# Shaping a nanobody interface on the CRISPR-associated protein Cas6/Cse3/CasE

The surface covered by the nanobody consists of several β-strands and an adjoining loop, where hydrophobic side chains lie among basic and acidic ones. It belongs to the type I-E CRISPR-associated protein Cas6/Cse3/CasE from Actinomycetes. All structures and binding outcomes described here come from computation, and none has been measured.

Target sequence: MKGKDMGSIYLVKYPMMVALQQVPDAQGSVSGKMDDPLFRHRAVMALFEDSDSANPRAQWNVLFRVEHLPGQPPFFLIQSSVAPVNLPEGAEMISRELPLVPEGTPVAFRIAINAVRRQNRDSGSDPRSNGGIKPVPFDGDEQAPESISRMTPWLQGKLAGGLSDLEIINHRREVLGTSRQGRKTSQRVVQVDKVDGAAIVADSAQLNKLILNGVGRAKSYGCGLLSVRQL

Starting nanobody: QVQLVESGGGLVQAGDSLRLSCAASGRTVGIIWMGWFRQAPGKERERVASIELDEGLTDYADSVKGRFTISRDNAKRTLYLQMNTLKPEDTAVYYCAAATGSTVDYWGQGTQVTVSS

Modelled complex:
Amino acid sequence: MKGKDMGSIYLVKYPMMVALQQVPDAQGSVSGKMDDPLFRHRAVMALFEDSDSANPRAQWNVLFRVEHLPGQPPFFLIQSSVAPVNLPEGAEMISRELPLVPEGTPVAFRIAINAVRRQNRDSGSDPRSNGGIKPVPFDGDEQAPESISRMTPWLQGKLAGGLSDLEIINHRREVLGTSRQGRKTSQRVVQVDKVDGAAIVADSAQLNKLILNGVGRAKSYGCGLLSVRQL
Amino acid sequence: QVQLVESGGGLVQAGDSLRLSCAASGRTVGIIWMGWFRQAPGKERERVASIELDEGLTDYADSVKGRFTISRDNAKRTLYLQMNTLKPEDTAVYYCAAATGSTVDYWGQGTQVTVSS
């Protein structure tokens, strides 16, 4: 098995309905299973060899997000540094090199990101607070304290070094592993923020590191895969 | 905000080729997906081909696989549909479409393609 190629990445389009058929013991509703972070992780990692590494996902730079596009069923978009070995019928793969997009180039970007923040334990302002993790407030949120960064400055910080002058165009938030009523339906609960925006390339090499390594937390559950295209 | 204008339709004979174009204008940076739909008389509008803009992932209806190719020129903000080996059943009004999410947000006016036997 070959490790990393020289700057190559692999991209897989993997229909989620096919993945549901490949993962044993899938019980419950189809939509509930597709939103389970543990199912998503297992389905994606099943495409790769077993590893003795403590963290095969990180070793192989496996990142993914779930895409919902007009006129087609939902699918995993999976990026990795090594080729998948267990590619089921109905999944499609391509390989390519990451381009060096020159500094100063305007780009569109897309990312699913775990947009959470740690709340100070002495805050007490949120009645549901237990000193834990809270969502990053949406741009324009007037309820959160002014000292708390909203989405655009928060995300700019996560992409710093690679992208600058961020503008969020679309932002949608969902919480995986819960029902519509907020009940926990999985052993893992993950907030996922899907963001489309525009930016300027600040450093070509640093941008490629963000793309290859992923951005932020919850990479095992479908966060952190950054896509860019030149405008 | 976003306008889509199709061109390239017409009357051709079975077996001919035709290339449709769709010019996008306005604030297009939020568009993540573009596609071609068609509607024949008495039938529902159906998706023909689509492309996801970030990674270039394409998808085709079974009826056109191998005959039609979707592509995009980012510099000109133009979507193309190359239609080869045309059949009378390809006769329809063809619509360009664009989306910012999971549903179509913008439609063109349509261009007629007629394939005579």

Residues are numbered sequentially along each chain, without an antibody numbering scheme. In the starting model, the binder's CDR1 and CDR2 loops flank target R229, while side chains from all three CDRs and the framework meet the target loop from H68 to Q72. Each round modifies the working design, the best sequence so far, and is judged against it.

## 1. I31->L and L53->I

Together, I31->L in CDR1 and L53->I in CDR2 are strongly disfavored by the calculation. Originally, I31 makes a backbone hydrogen bond to target R229 and L53 rests against the same arginine. The variant cannot be placed reliably, so its contacts are unknown. Both substitutions preserve size and hydrophobicity, which suggests that branching matters at one or both positions. The starting sequence is retained.

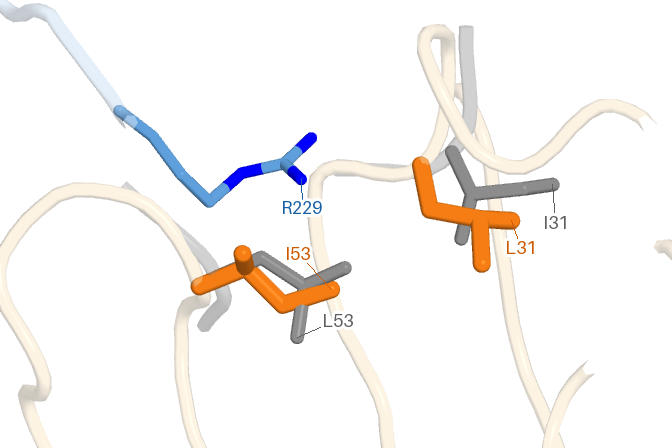
I31->L and L53->I are shown beside target R229, with old side chains in gray, new ones in orange and the target in blue. Dashes in these pictures mark polar contacts in a single prediction; a bond that most other predictions lack is treated as absent in the text.

## 2. E52->D

The calculation disfavors E52->D in CDR2, and glutamate stays. E52 lies against target L69, which aspartate hardly reaches. Elsewhere, binder E55 gains contact with target L77, while binder L57 loses target F75. Since the charge is unchanged, the missing methylene is the likely cause.

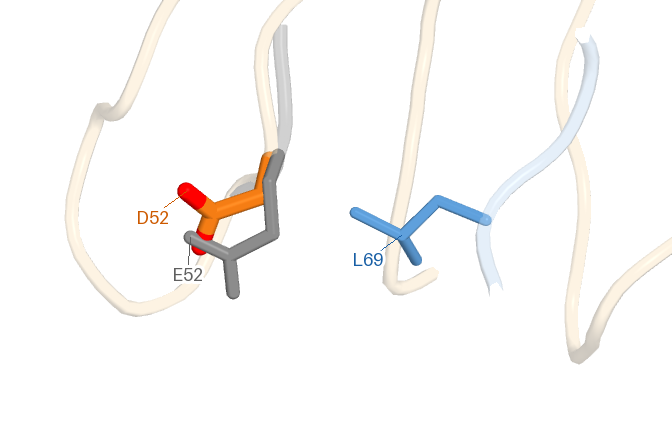
E52->D is shown with target L69.

## 3. E55->Q

E55->Q in CDR2 is favored by the calculation and enters the working design. The glutamate touches target L11, forms a salt bridge with R96 and hydrogen bonds to S227. Glutamine keeps the L11 and S227 contacts, adds target L77, and exchanges the salt bridge for hydrogen bonding to R96, partly through backbone. An amide can both donate and accept hydrogen bonds, and may settle here more comfortably than a carboxylate of the same length.

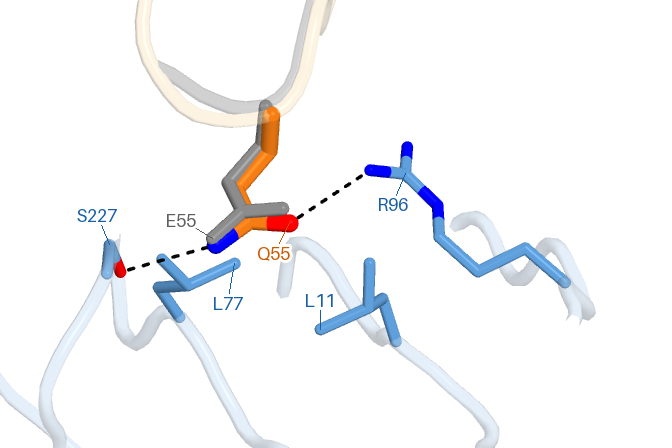
E55->Q is shown among target L11, L77, R96 and S227.

## 4. T100->H

With T100->H in CDR3, the calculation shows no clear preference. Threonine only grazes target N170 and D196, whereas the larger histidine lies against N170. The closer contact brings no evident predicted benefit, and T100 remains.

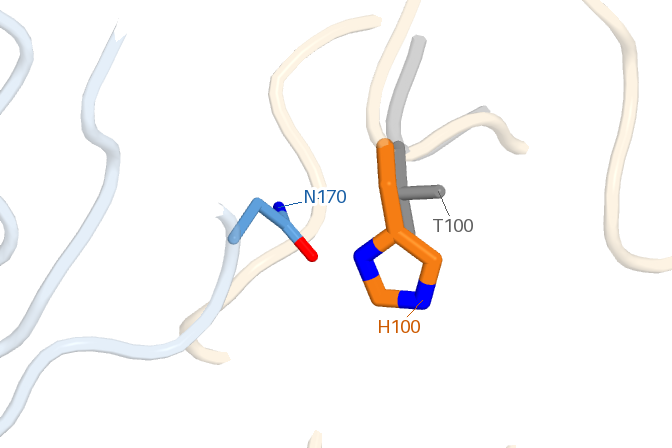
T100->H is shown next to target N170.

## 5. G30->L

G30->L in CDR1 is disfavored by the calculation and is dropped. Glycine makes a backbone hydrogen bond to target N170, while leucine instead leans on target I169. Glycine's conformational freedom may allow a backbone arrangement that is worth more than the added hydrophobic contact.

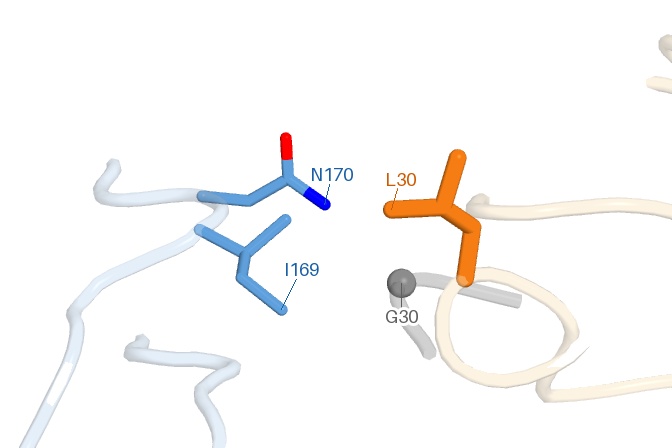
G30->L is shown with target I169 and N170.

## 6. R27->F and I31->Y

The calculation strongly disfavors the CDR1 pair R27->F and I31->Y, so neither is kept. R27 forms a salt bridge with target E167, but phenylalanine finds no lasting partner. Y31 preserves the backbone hydrogen bond to target R229, and binder I32 gains contact with target L69. The lost ion pair, the extra bulk at position 31 or both could be responsible.

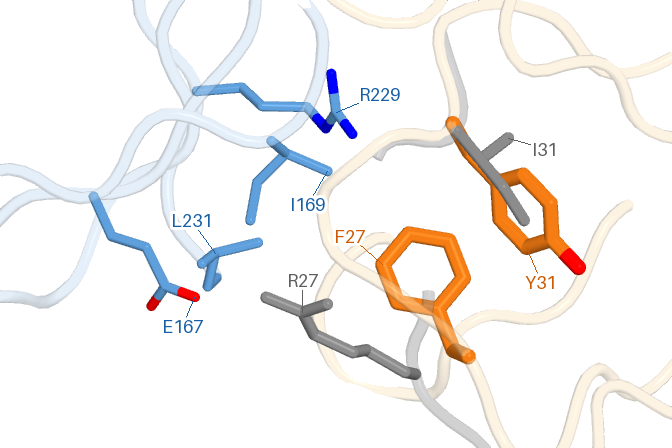
R27->F and I31->Y are shown with target E167, I169, R229 and L231.

## 7. W33->L and S50->H

Combining W33->L in CDR1 with S50->H in CDR2 is heavily disfavored, and the working design stands. W33 lies across target L69 and P70, and S50 just brushes target Q72. No dependable model of the variant complex emerges. Leucine may cover the loop poorly or histidine may crowd it, but there are no new contacts to test either idea.

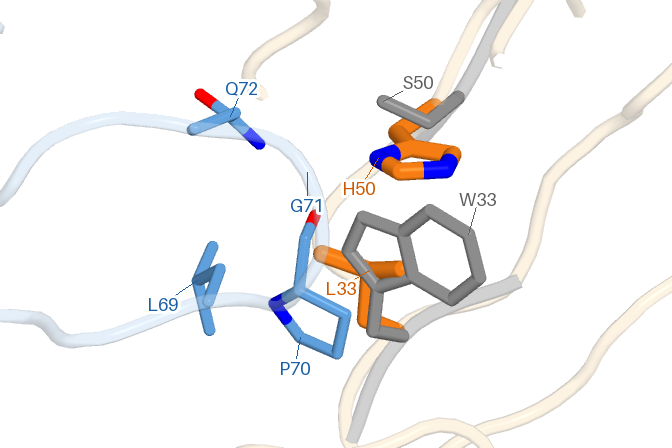
W33->L and S50->H are shown against target L69, P70, G71 and Q72.

## 8. W33->N and L53->K

W33->N with L53->K is disfavored by a wide margin and is discarded. N33 still meets target L69 and P70, though with a small polar group in place of a broad ring. K53 still rests on target R229 but brings a positive charge close to it. New contacts from binder I32, S50 and T58 to target L69, Q72 and K13, respectively, do not compensate. Charge repulsion and reduced hydrophobic cover are both plausible causes.

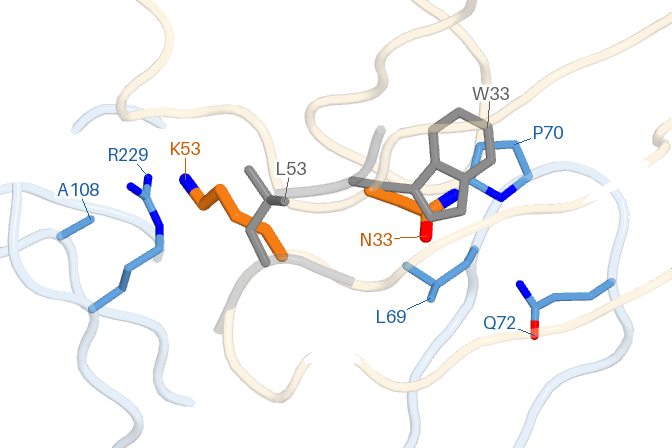
W33->N and L53->K are shown with target L69, P70, Q72, A108 and R229.

## 9. D54->F and G56->D

The CDR2 pair D54->F and G56->D is strongly favored by the calculation, and both join the working design. D54 touches target R110 and S227 and forms a salt bridge with R229, but also lies near the like-charged target D196. Phenylalanine gives up the salt bridge and spreads over two target strands, A108 to R110 and S227 to R229. Binder N74, in the framework, gains a hydrogen bond to the backbone of target Q230.

Position 56 has no persistent target contact before or after. The contacts therefore point toward the ring, which can cover the nonpolar parts of the arginines without repelling D196. An indirect contribution from D56 remains possible, since the substitutions arrive together.

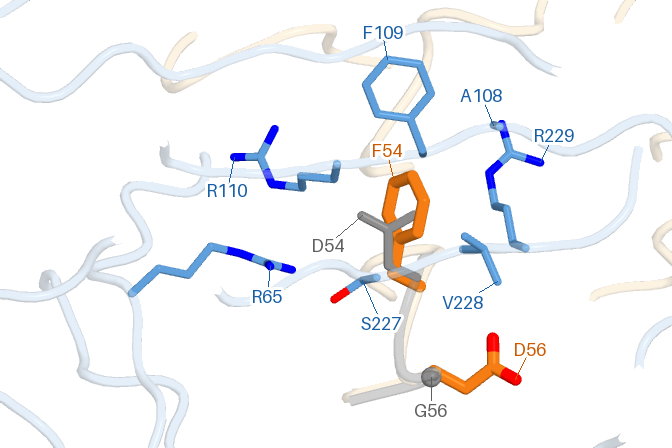
D54->F and G56->D are shown with target R65, A108 to R110 and S227 to R229.

## 10. F54->Y and Q55->D

The calculation is indifferent to F54->Y combined with Q55->D, so F54 and Q55 stay. Tyrosine keeps the ring contacts and adds a hydrogen bond to the backbone of target F109. The short D55 loses glutamine's hydrogen bonds and only skims target L11, L77, I94 and R96. Binder L57 leaves target F75, and binder R72 no longer sits close to the like-charged target R229. Gains and losses may cancel, or glutamine's contacts may be dispensable in this setting.

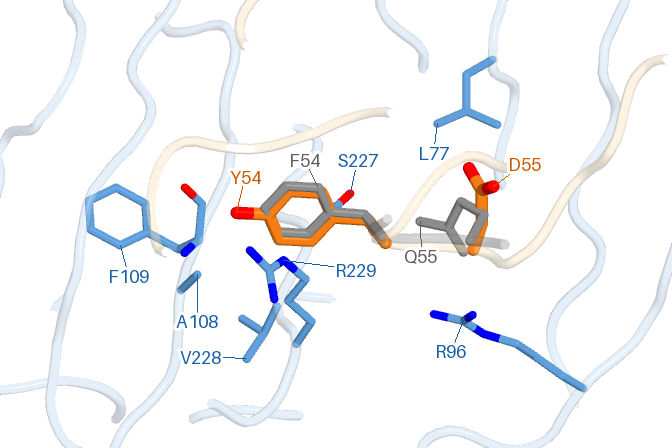
F54->Y and Q55->D are shown with target residues including L77, R96, F109 and R229.

## 11. F54->D and T100->R

F54->D together with T100->R is disfavored by the calculation, and neither is adopted. Aspartate recovers the salt bridge with target R229 but loses target A108, F109 and V228. R100 touches and hydrogen bonds to target N170, which threonine scarcely reaches. Because binder D56 is still present, the result is consistent with the ring mattering, although the new arginine may carry its own cost.

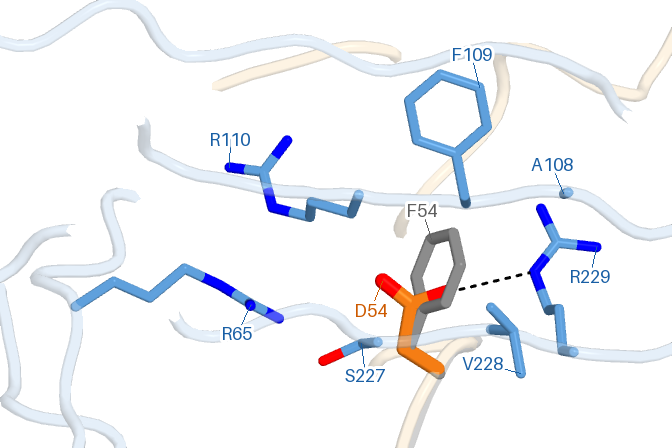
F54->D is shown with target R65, A108 to R110 and S227 to R229.

## 12. L57->W

L57->W in CDR2 is neither favored nor disfavored, and leucine is retained. L57 contacts target F75, whereas tryptophan reaches across target L11, V12, K13, L77 and E92 to I94. Meanwhile, binder D59 loses its salt bridge with target K13, which may offset the broader packing.

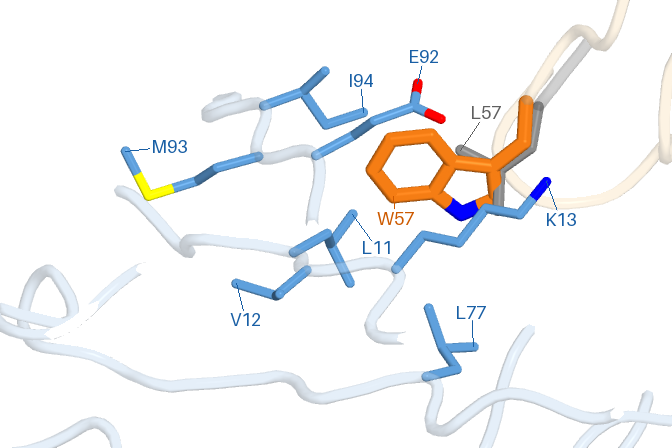
L57->W is shown among target L11 to K13, L77 and E92 to I94.

## 13. F54->Y

On its own, F54->Y makes no appreciable difference to the calculation and is not carried forward. Tyrosine covers the same strands as phenylalanine and again hydrogen bonds to the backbone of target F109. That bond may only repay the cost of taking a polar group out of water. The result also suggests that Q55->D is roughly neutral in round 10.

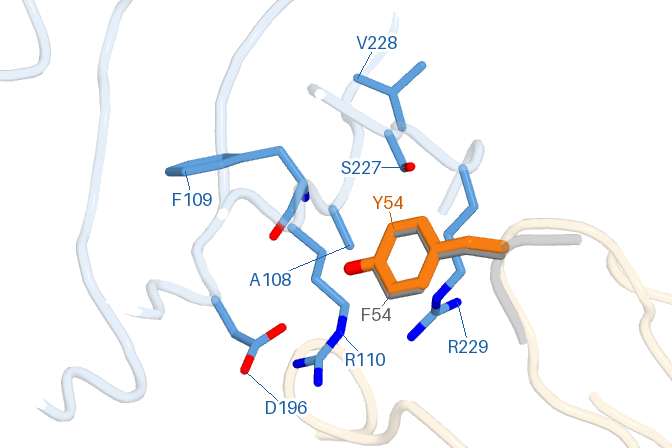
F54->Y is shown with target A108 to R110, D196 and S227 to R229.

## 14. S102->L

S102->L in CDR3 comes out level with the working design, which keeps serine. Both side chains lie against target H68, and leucine's extra hydrophobic surface finds no further partner.

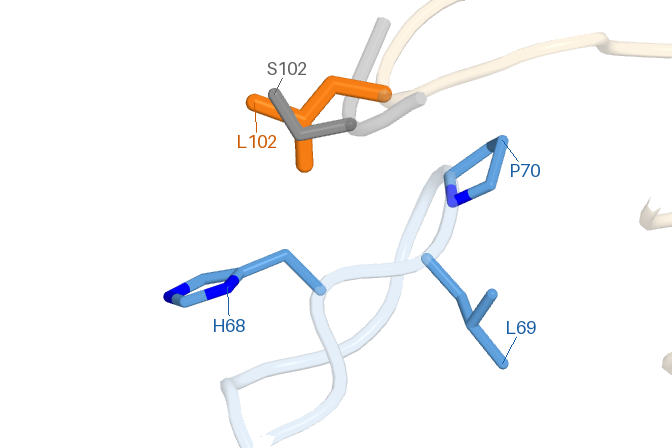
S102->L is shown beside target H68, L69 and P70.

## 15. S102->F

For S102->F, the calculation favors neither version, and serine again stays. The ring contacts target H68 just as serine does. With small polar, aliphatic and aromatic residues faring alike, this position appears permissive.

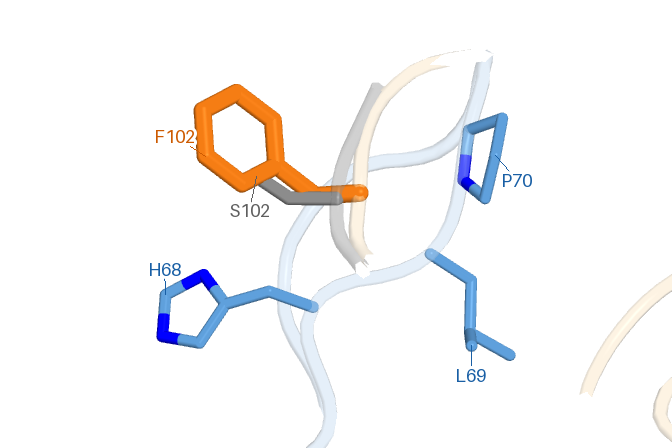
S102->F is shown beside target H68, L69 and P70.

## 16. W33->Y and F54->Y

The pair W33->Y and F54->Y is neutral in the calculation, leaving the working design unchanged. Y33 maintains tryptophan's contacts with target L69 and P70, and Y54 adds its bond to the target F109 backbone. Binder I32 and S50 gain target L69 and Q72, respectively, and binder R72 is no longer near target R229. As F54->Y alone is neutral, tyrosine seems an adequate replacement at position 33.

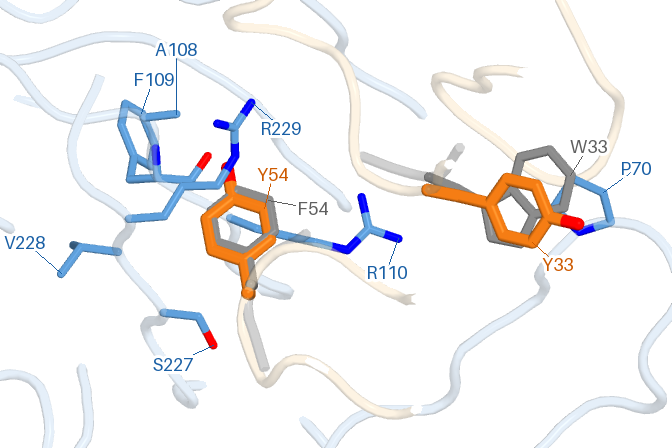
W33->Y and F54->Y are shown with target P70, A108 to R110 and S227 to R229.

## The resulting design and the target's preferences

The best design overall is that of round 9, carrying E55->Q, D54->F and G56->D. The calculation strongly favors it over the start, and its interface is predicted with confidence.

Final nanobody: QVQLVESGGGLVQAGDSLRLSCAASGRTVGIIWMGWFRQAPGKERERVASIELFQDLTDYADSVKGRFTISRDNAKRTLYLQMNTLKPEDTAVYYCAAATGSTVDYWGQGTQVTVSS

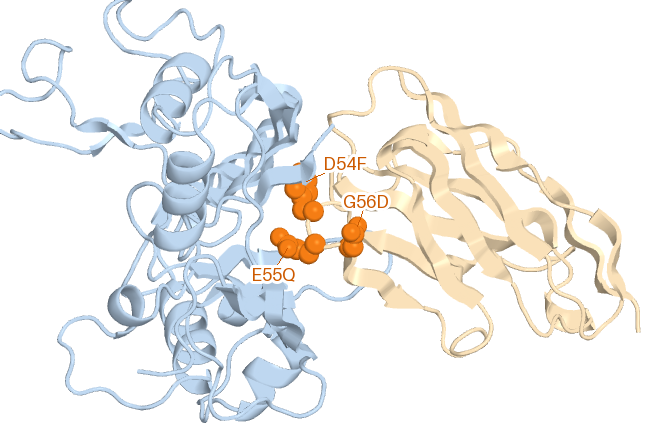
The final complex is shown with the target in pale blue, the binder in pale orange and the side chains changed by D54->F, E55->Q and G56->D as orange spheres.

The predictions favor a binder with an aromatic ring at position 54, either phenylalanine or tyrosine, lying across the target strands that carry R110 and R229. That advantage is seen only alongside binder D56, whose own role is unresolved. At binder position 55, glutamine is preferred to glutamate, although aspartate is tolerated beside Y54, so charge alone does not explain the preference. Against target L69 and P70, the favored designs place tryptophan or tyrosine at position 33 and glutamate, with its longer reach than aspartate, at 52.

The predictions also favor keeping binder G30 and, on the evidence of paired substitutions only, R27, I31, S50 and L53. Altered branching or a positive charge beside target R229, and nonaromatic residues at position 33, all occur in strongly disfavored designs and are best avoided. Enlarging side chains to W57, H100, L102 or F102 brings no predicted gain in binding, even where it adds contacts.